Designing a minibinder against the head-tail adaptor of Roseibium alexandrii

The starting design was a helical minibinder of 90 residues, modelled against the head-tail adaptor of Roseibium alexandrii.

Target sequence: MLDVSLAVGALAKTVVLKTRDAGEYDQNGNWIAGAETSQNIQATVQPMRGRQLEDLPEGIRTEAKWLIWSRWDLAVDDHIETGGETYRVMYVWPREEGGFTRGVLGLTS

Starting design: SNLSKEAKIFLAAFEAHAYKTYDEFLEDTGDPEEALKDTVDEMYDLAEFFSEFDELLKILNVESEEEREEYADELYEIVEEVREEIEANQ

Structure prediction before any mutation:
Amino acid sequence: MLDVSLAVGALAKTVVLKTRDAGEYDQNGNWIAGAETSQNIQATVQPMRGRQLEDLPEGIRTEAKWLIWSRWDLAVDDHIETGGETYRVMYVWPREEGGFTRGVLGLTS
Amino acid sequence: SNLSKEAKIFLAAFEAHAYKTYDEFLEDTGDPEEALKDTVDEMYDLAEFFSEFDELLKILNVESEEEREEYADELYEIVEEVREEIEANQ
Repeated sequence: MLDVSLAVGALAKTVVLKTRDAGEYDQNGNWIAGAETSQNIQATVQPMRGRQLEDLPEGIRTEAKWLIWSRWDLAVDDHIETGGETYRVMYVWPREEGGFTRGVLGLTS
Repeated sequence: SNLSKEAKIFLAAFEAHAYKTYDEFLEDTGDPEEALKDTVDEMYDLAEFFSEFDELLKILNVESEEEREEYADELYEIVEEVREEIEANQ
């Protein structure tokens, strides 16, 4: 029998969240990219379905591959590594308060 | 109509979880109104997740589009019913 807490835990998997610190300019005006941080987070990932695609802004609809849920805060342009591939967070649904982040992953620009 | 036995049992567990969640937030905050708001927010997030995650729907034998819609409606209705009951008892 599947209870709610077990469902959340059993259906989540470990993915790698990659974020980048703010960059800076050096003395010569060259851009120095910030350090990339990798950390394991729990998330649920599944292929986007047609109905879910209809809710997306038109400009990202063709690039969207995965729907992601996580209790971890995700931001657009963060990267998620799962299944031997790295994806970019293309969209995050607006929320006033924390809980689950619901977002969209894609491979392209 | 016509959700599976597995789905009906999970919906009952979802309702029980809502009350447990309220008790935990109340213990943490000491404020019944804040605890209720936090509970409702959490349970709506869970309802959205549980209504859309295909692997769970397969485990619960929620297969047709009609069943998915009924199941999702029940999750959201449970959150509203729990909110109303807790409000009535505050």

The binder's first helix lay against a helix near the target's N-terminus, with binder Phe10, Phe14 and His17 gathered around target Val4. Its second helix ran across the target's strands, bringing binder Leu46, Phe49 and Phe50 against a largely hydrophobic surface. A loop carrying Phe53 led into the binder's third helix, and acidic side chains around the rim paired with target arginines. All structures and binding changes described here were computed, and none was measured.

In trial 1, the predicted affinity of the E48D/F49W variant declined. The shorter aspartate lost the salt bridge from the binder's second helix to target Arg102. Tryptophan kept the phenylalanine's contacts with target Thr44, Trp69 and Phe100 and added Val8, but neighbouring binder residues lost some packing. Either replacement could have been responsible.

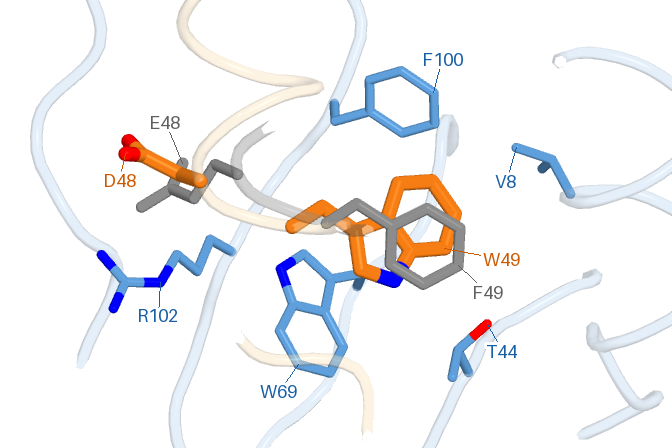
E48D/F49W near target Trp69, Phe100 and Arg102, with old side chains gray, new ones orange and target residues blue. These views use one predicted model apiece and draw its polar contacts as dashes; only those that persist from model to model count as bonds in the text.

Following E52L in trial 2, the binder was predicted to hold the target about as tightly as before. Leucine gave up the salt bridge to target Arg102 and the contact with Trp69, but leaned on that arginine and kept the backbone hydrogen bond to target Gln46. The charge seemed dispensable in this setting. The starting design remained the working design.

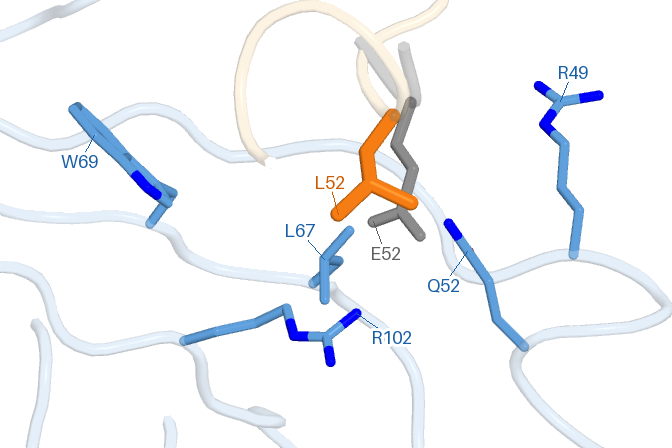
E52L beside target Gln52, Trp69 and Arg102.

Trial 3 put E52M/F53L on the target, and the model called it a probable wash. Methionine rested against target Gln52 and Trp69 without the salt bridge. In the binder's loop, leucine kept target Leu11 but exchanged Thr44 and Gln46 for Trp69, so gains and losses may have balanced.

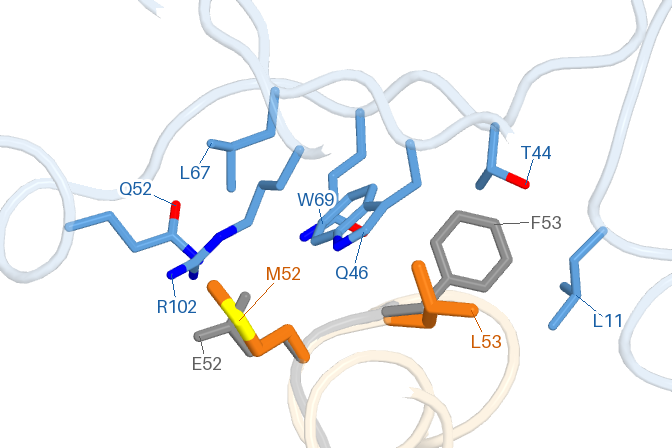
E52M/F53L among target Leu11, Thr44, Gln46 and Trp69.

When L46E/D54L was introduced in trial 4, the predicted complex was far weaker. No reliable binding arrangement emerged. Binder Leu46 had lain against target Phe100, an unpromising place for a charge, while binder Asp54, in the third helix, had formed a salt bridge to target Arg49 that leucine could not supply.

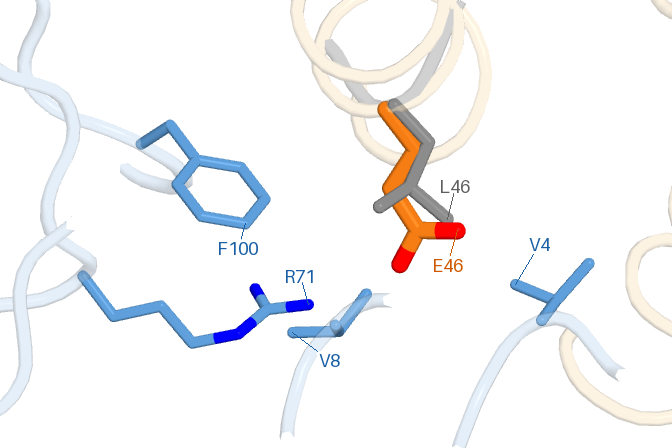
L46E laid onto the earlier pose, near target Val4, Val8 and Phe100.

For D45A/F53L in trial 5, the computed verdict was essentially no change. Binder Asp45 had paired with target Arg95 and hydrogen-bonded to the backbone of Phe100, whereas alanine simply touched Gly99. Leucine again settled against target Leu11 and Trp69. The aspartate's polar contacts appeared expendable in this combination.

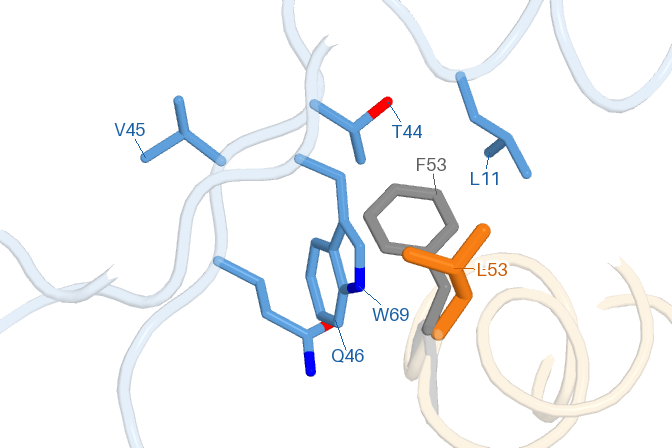
F53L near target Leu11, Thr44, Gln46 and Trp69.

The prediction for L46D/E48Q in trial 6 was a large loss in affinity. The model could not place this binder with confidence. Glutamine removed the charge that had paired with target Arg102, and an acid again replaced the leucine beside target Phe100. The resemblance to trial 4 cast suspicion on binder position 46, though it was never changed alone.

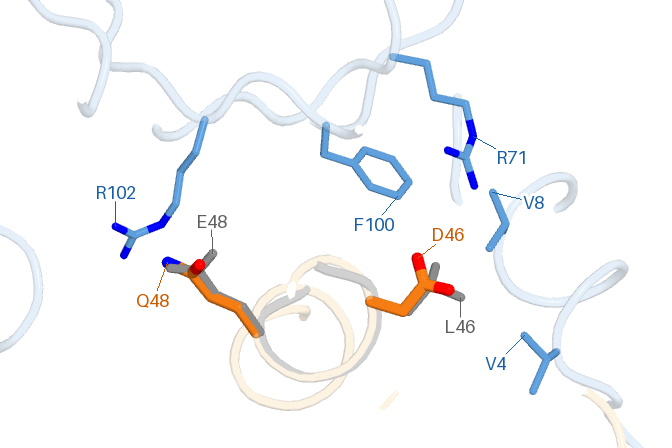
L46D/E48Q laid onto the earlier pose, near target Phe100 and Arg102.

In trial 7, the predicted affinity of the F50N/D54Y variant fell sharply, and its position on the target was uncertain. Binder Phe50 had covered target Val4, Ala7 and Val8, a nonpolar patch probably ill suited to a small amide. Tyrosine also removed the charge facing target Arg49.

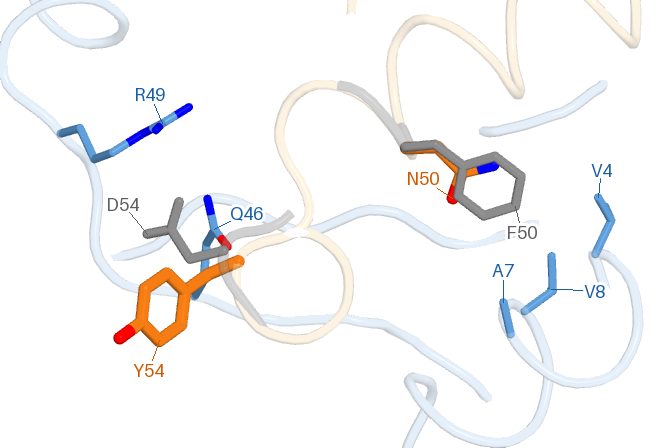
F50N/D54Y laid onto the earlier pose, near target Val4, Ala7, Val8 and Arg49.

Following E48R/F53M in trial 8, the binder was predicted to bind more tightly. Arginine lay against target Trp69 and Arg102, despite bringing like charges together. Flexible methionine kept the phenylalanine's contacts with target Leu11, Thr44 and Gln46 and added Trp69, while binder Phe49 gained target Val8 and Leu11. Broader packing plausibly outweighed the lost salt bridge, and this pair entered the working design.

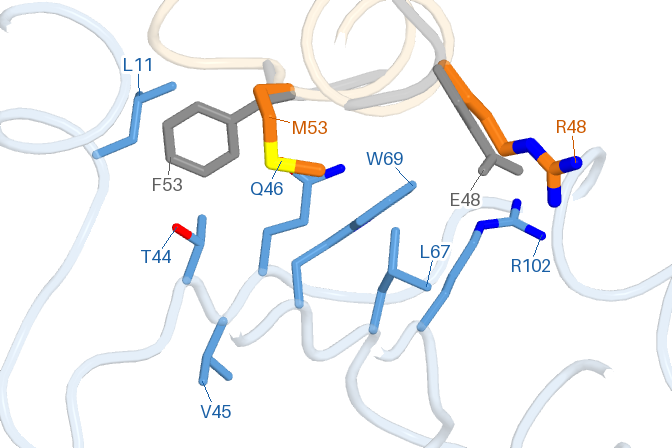
E48R/F53M with target Leu11, Thr44, Gln46, Trp69 and Arg102.

Trial 9 put F50I/D54Y on the target, with severe impairment predicted. No dependable pose was found. Isoleucine kept binder position 50 hydrophobic, but may have been the wrong shape to cover target Val4, Ala7 and Val8. Because D54Y was shared with trial 7, losing the pairing with target Arg49 could equally have explained both results.

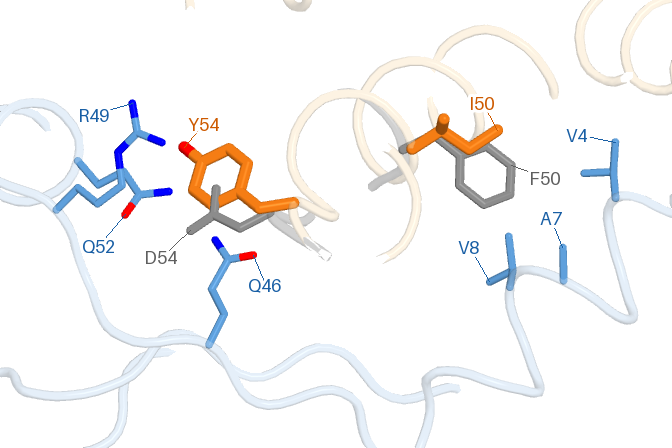
F50I/D54Y near target Val4, Ala7, Val8 and Arg49.

When F49W/E65R was introduced in trial 10, the modelled complex was much weaker and had no well-defined arrangement. Binder Phe49 had nestled among target Val8, Leu11, Thr44, Trp69 and Phe100, where tryptophan may have been too bulky. In the binder's fourth helix, arginine replaced a glutamate that had paired with target Arg51, inviting repulsion.

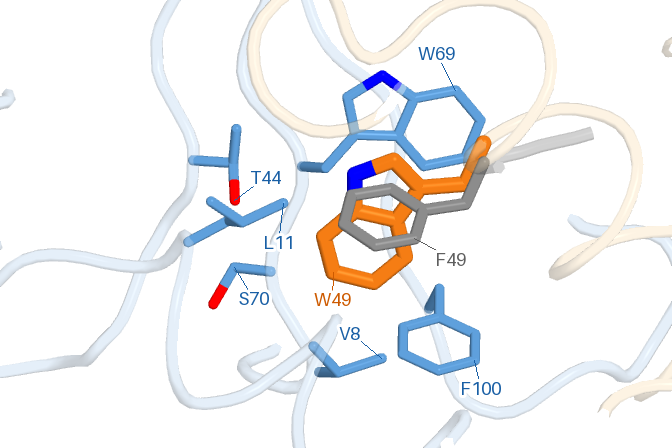
F49W among target Val8, Leu11, Thr44, Trp69 and Phe100.

For E42Q/R48V in trial 11, the computed verdict was impairment. Neutralizing binder Glu42 reduced its salt bridge with target Arg71 to a glancing contact. Valine still touched target Arg102 but no longer reached Trp69. Either loss could have mattered.

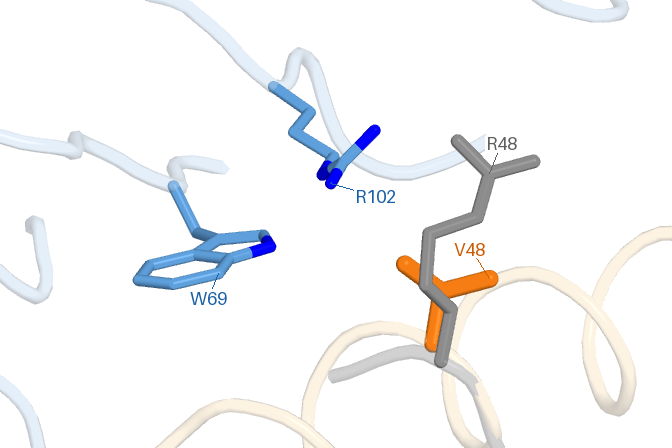
R48V beside target Trp69 and Arg102.

The prediction for R48Q in trial 12 was a gain in affinity. Glutamine preserved the packing against target Trp69 and Arg102 without the positive charge, which probably relieved repulsion. Nearby, binder Glu52 gained a hydrogen bond to target Gln52 and contact with Leu67. R48Q joined the working design, and its effect here further implicated L46D in trial 6.

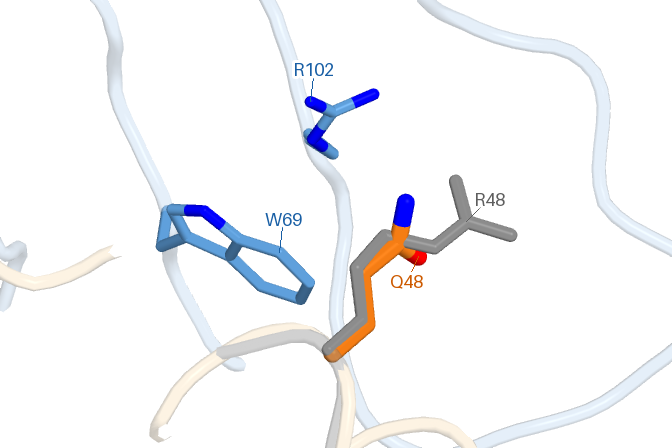
R48Q beside target Trp69 and Arg102.

In trial 13, the predicted affinity of the E52Q/E55Q variant dropped steeply. At binder position 52, a hydrogen bond replaced the salt bridge to target Arg102, and the hydrogen bonds to target Gln52 and Trp69 disappeared. Binder Gln55 only grazed target Leu11, against which the glutamate had rested. Since Glu52 had been replaceable earlier, either its newer contacts had made it more valuable or E55Q contributed substantially.

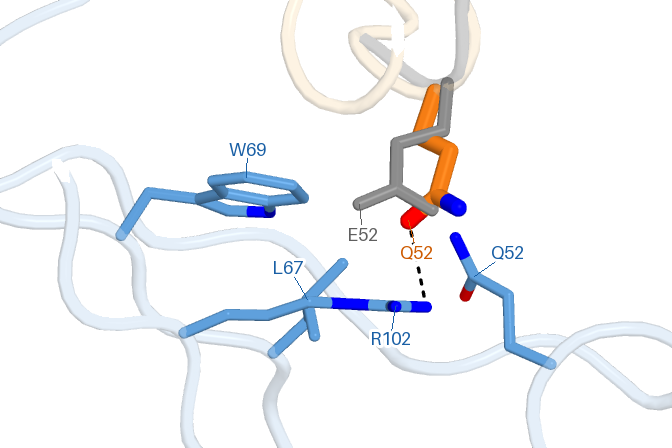
E52Q among target Gln52, Leu67, Trp69 and Arg102.

Following M53L in trial 14, the binder was expected to bind less tightly. Leucine touched target Leu11 and Trp69 but lost Thr44 and Gln46. It had passed as a substitute for phenylalanine in the earlier pairs, but the longer, unbranched methionine apparently fitted this site better.

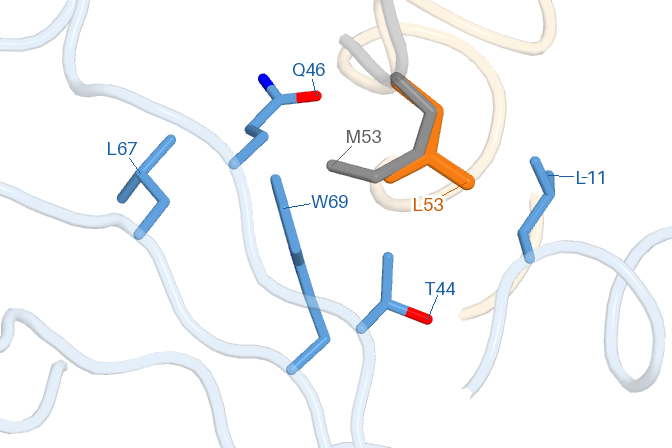
M53L near target Leu11, Thr44, Gln46 and Trp69.

Trial 15 put D45E/F49D on the target, and the model indicated probable impairment. Binder Glu45 touched target Arg95 but lost the hydrogen bonds to the backbone of Gly99 and Phe100. Binder Asp49 gained a salt bridge to target Arg95 and a hydrogen bond to Trp69, yet abandoned Val8, Leu11 and Thr44. The new polar contacts seemingly did not repay these losses.

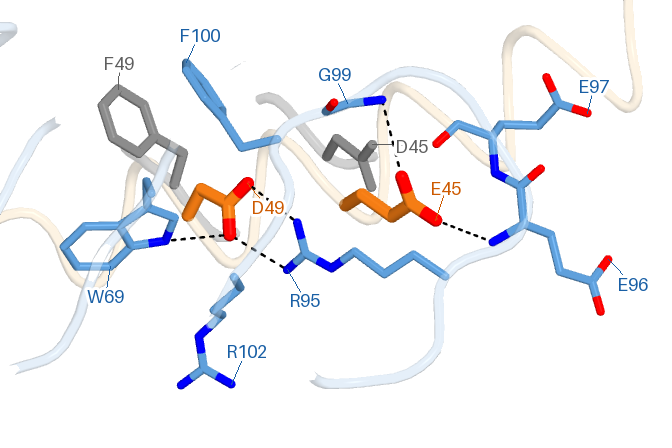
D45E/F49D near target Trp69, Arg95, Gly99 and Phe100.

When D54Q/E69N was introduced in trial 16, the predicted complex was far weaker. Glutamine kept the backbone hydrogen bond to target Gln46 but could not form the salt bridge with Arg49. In the binder's fourth helix, asparagine gave up a salt bridge that Glu69 had made to target Arg51 in the working design. Both replacements thus removed an acid facing an arginine.

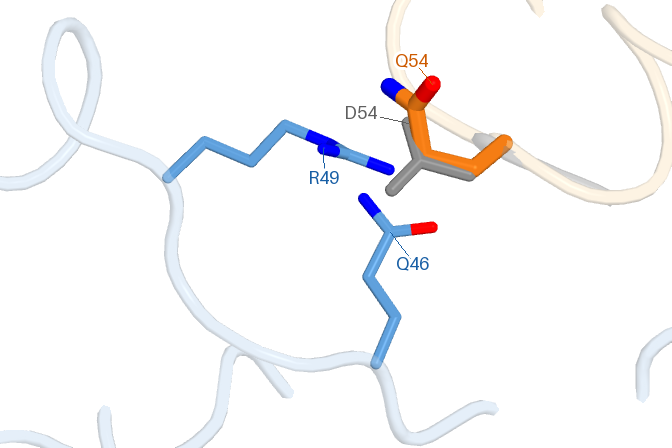
D54Q beside target Gln46 and Arg49.

For K37R in trial 17, the computed verdict was no appreciable change. The lysine in the binder's second helix had paired with target Glu97, while arginine made no lasting contact. That salt bridge probably contributed little, and the working design kept its lysine.

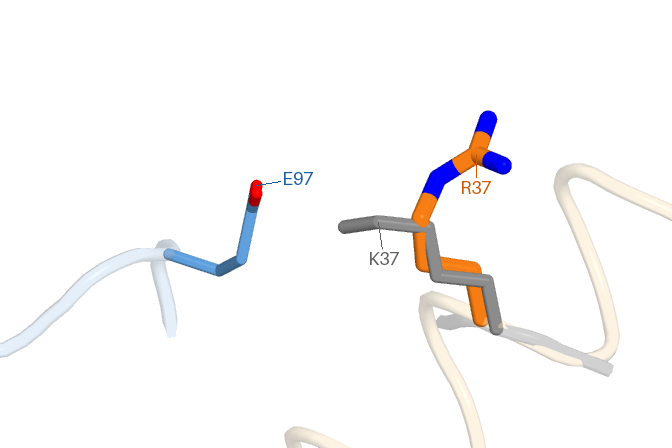
K37R near target Glu97.

The prediction for I59F/E69M in trial 18 was a gain in affinity. In the binder's third helix, isoleucine had only brushed target Leu2, whereas the larger phenylalanine packed against it. Methionine lost the salt bridge to target Arg51 and found no stable partner. The added hydrophobic contact was the likelier benefit, though it was not isolated, and the tolerated loss of Glu69 pointed toward D54Q in trial 16. Both replacements were kept.

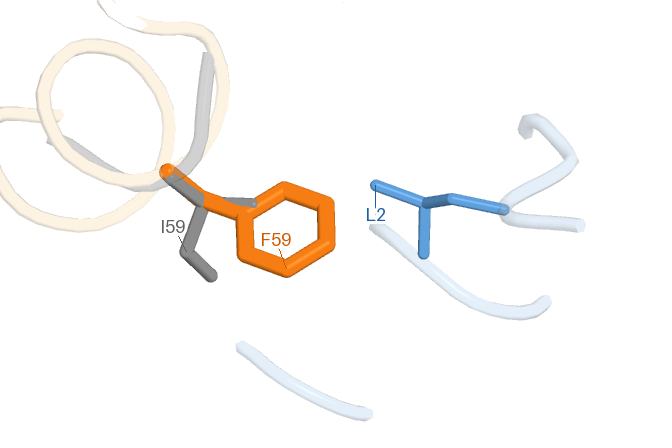
I59F beside target Leu2.

The best design overall carried E48Q/F53M/I59F/E69M. It was predicted to bind far better than the starting design, with a confidently modelled interface.

Final design: SNLSKEAKIFLAAFEAHAYKTYDEFLEDTGDPEEALKDTVDEMYDLAQFFSEMDELLKFLNVESEEERMEYADELYEIVEEVREEIEANQ

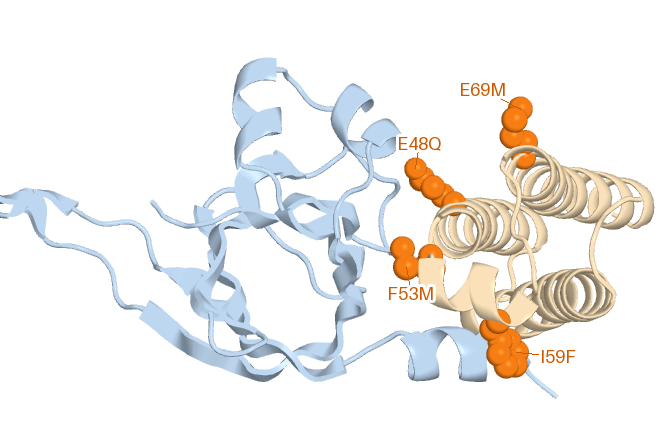
The whole final complex, with the target pale blue, the binder pale orange and side chains that differ from the start as orange spheres.

The predictions favored a binder that covered the target's hydrophobic surface closely. That meant phenylalanines at binder positions 10, 49, 50 and 59, spread over target Leu2, Val4, Ala7, Val8, Leu11 and Trp69, and leucine at position 46 against target Phe100. Methionine was preferred to leucine at binder position 53, and neutral glutamine to arginine at position 48, where it reached target Trp69 and Arg102.

Around the rim, the predictions favored keeping binder Asp54 opposite target Arg49 and, less certainly, Glu42, Glu52 and Glu65 opposite target Arg71, Arg102 and Arg51. The salt bridges from binder positions 37 and 69 appeared optional. The changes to avoid were acids at binder positions 46 or 49, tryptophan at 49, short side chains at 48, and replacement of Phe50 or Asp54, although each of these cautions rested on paired replacements.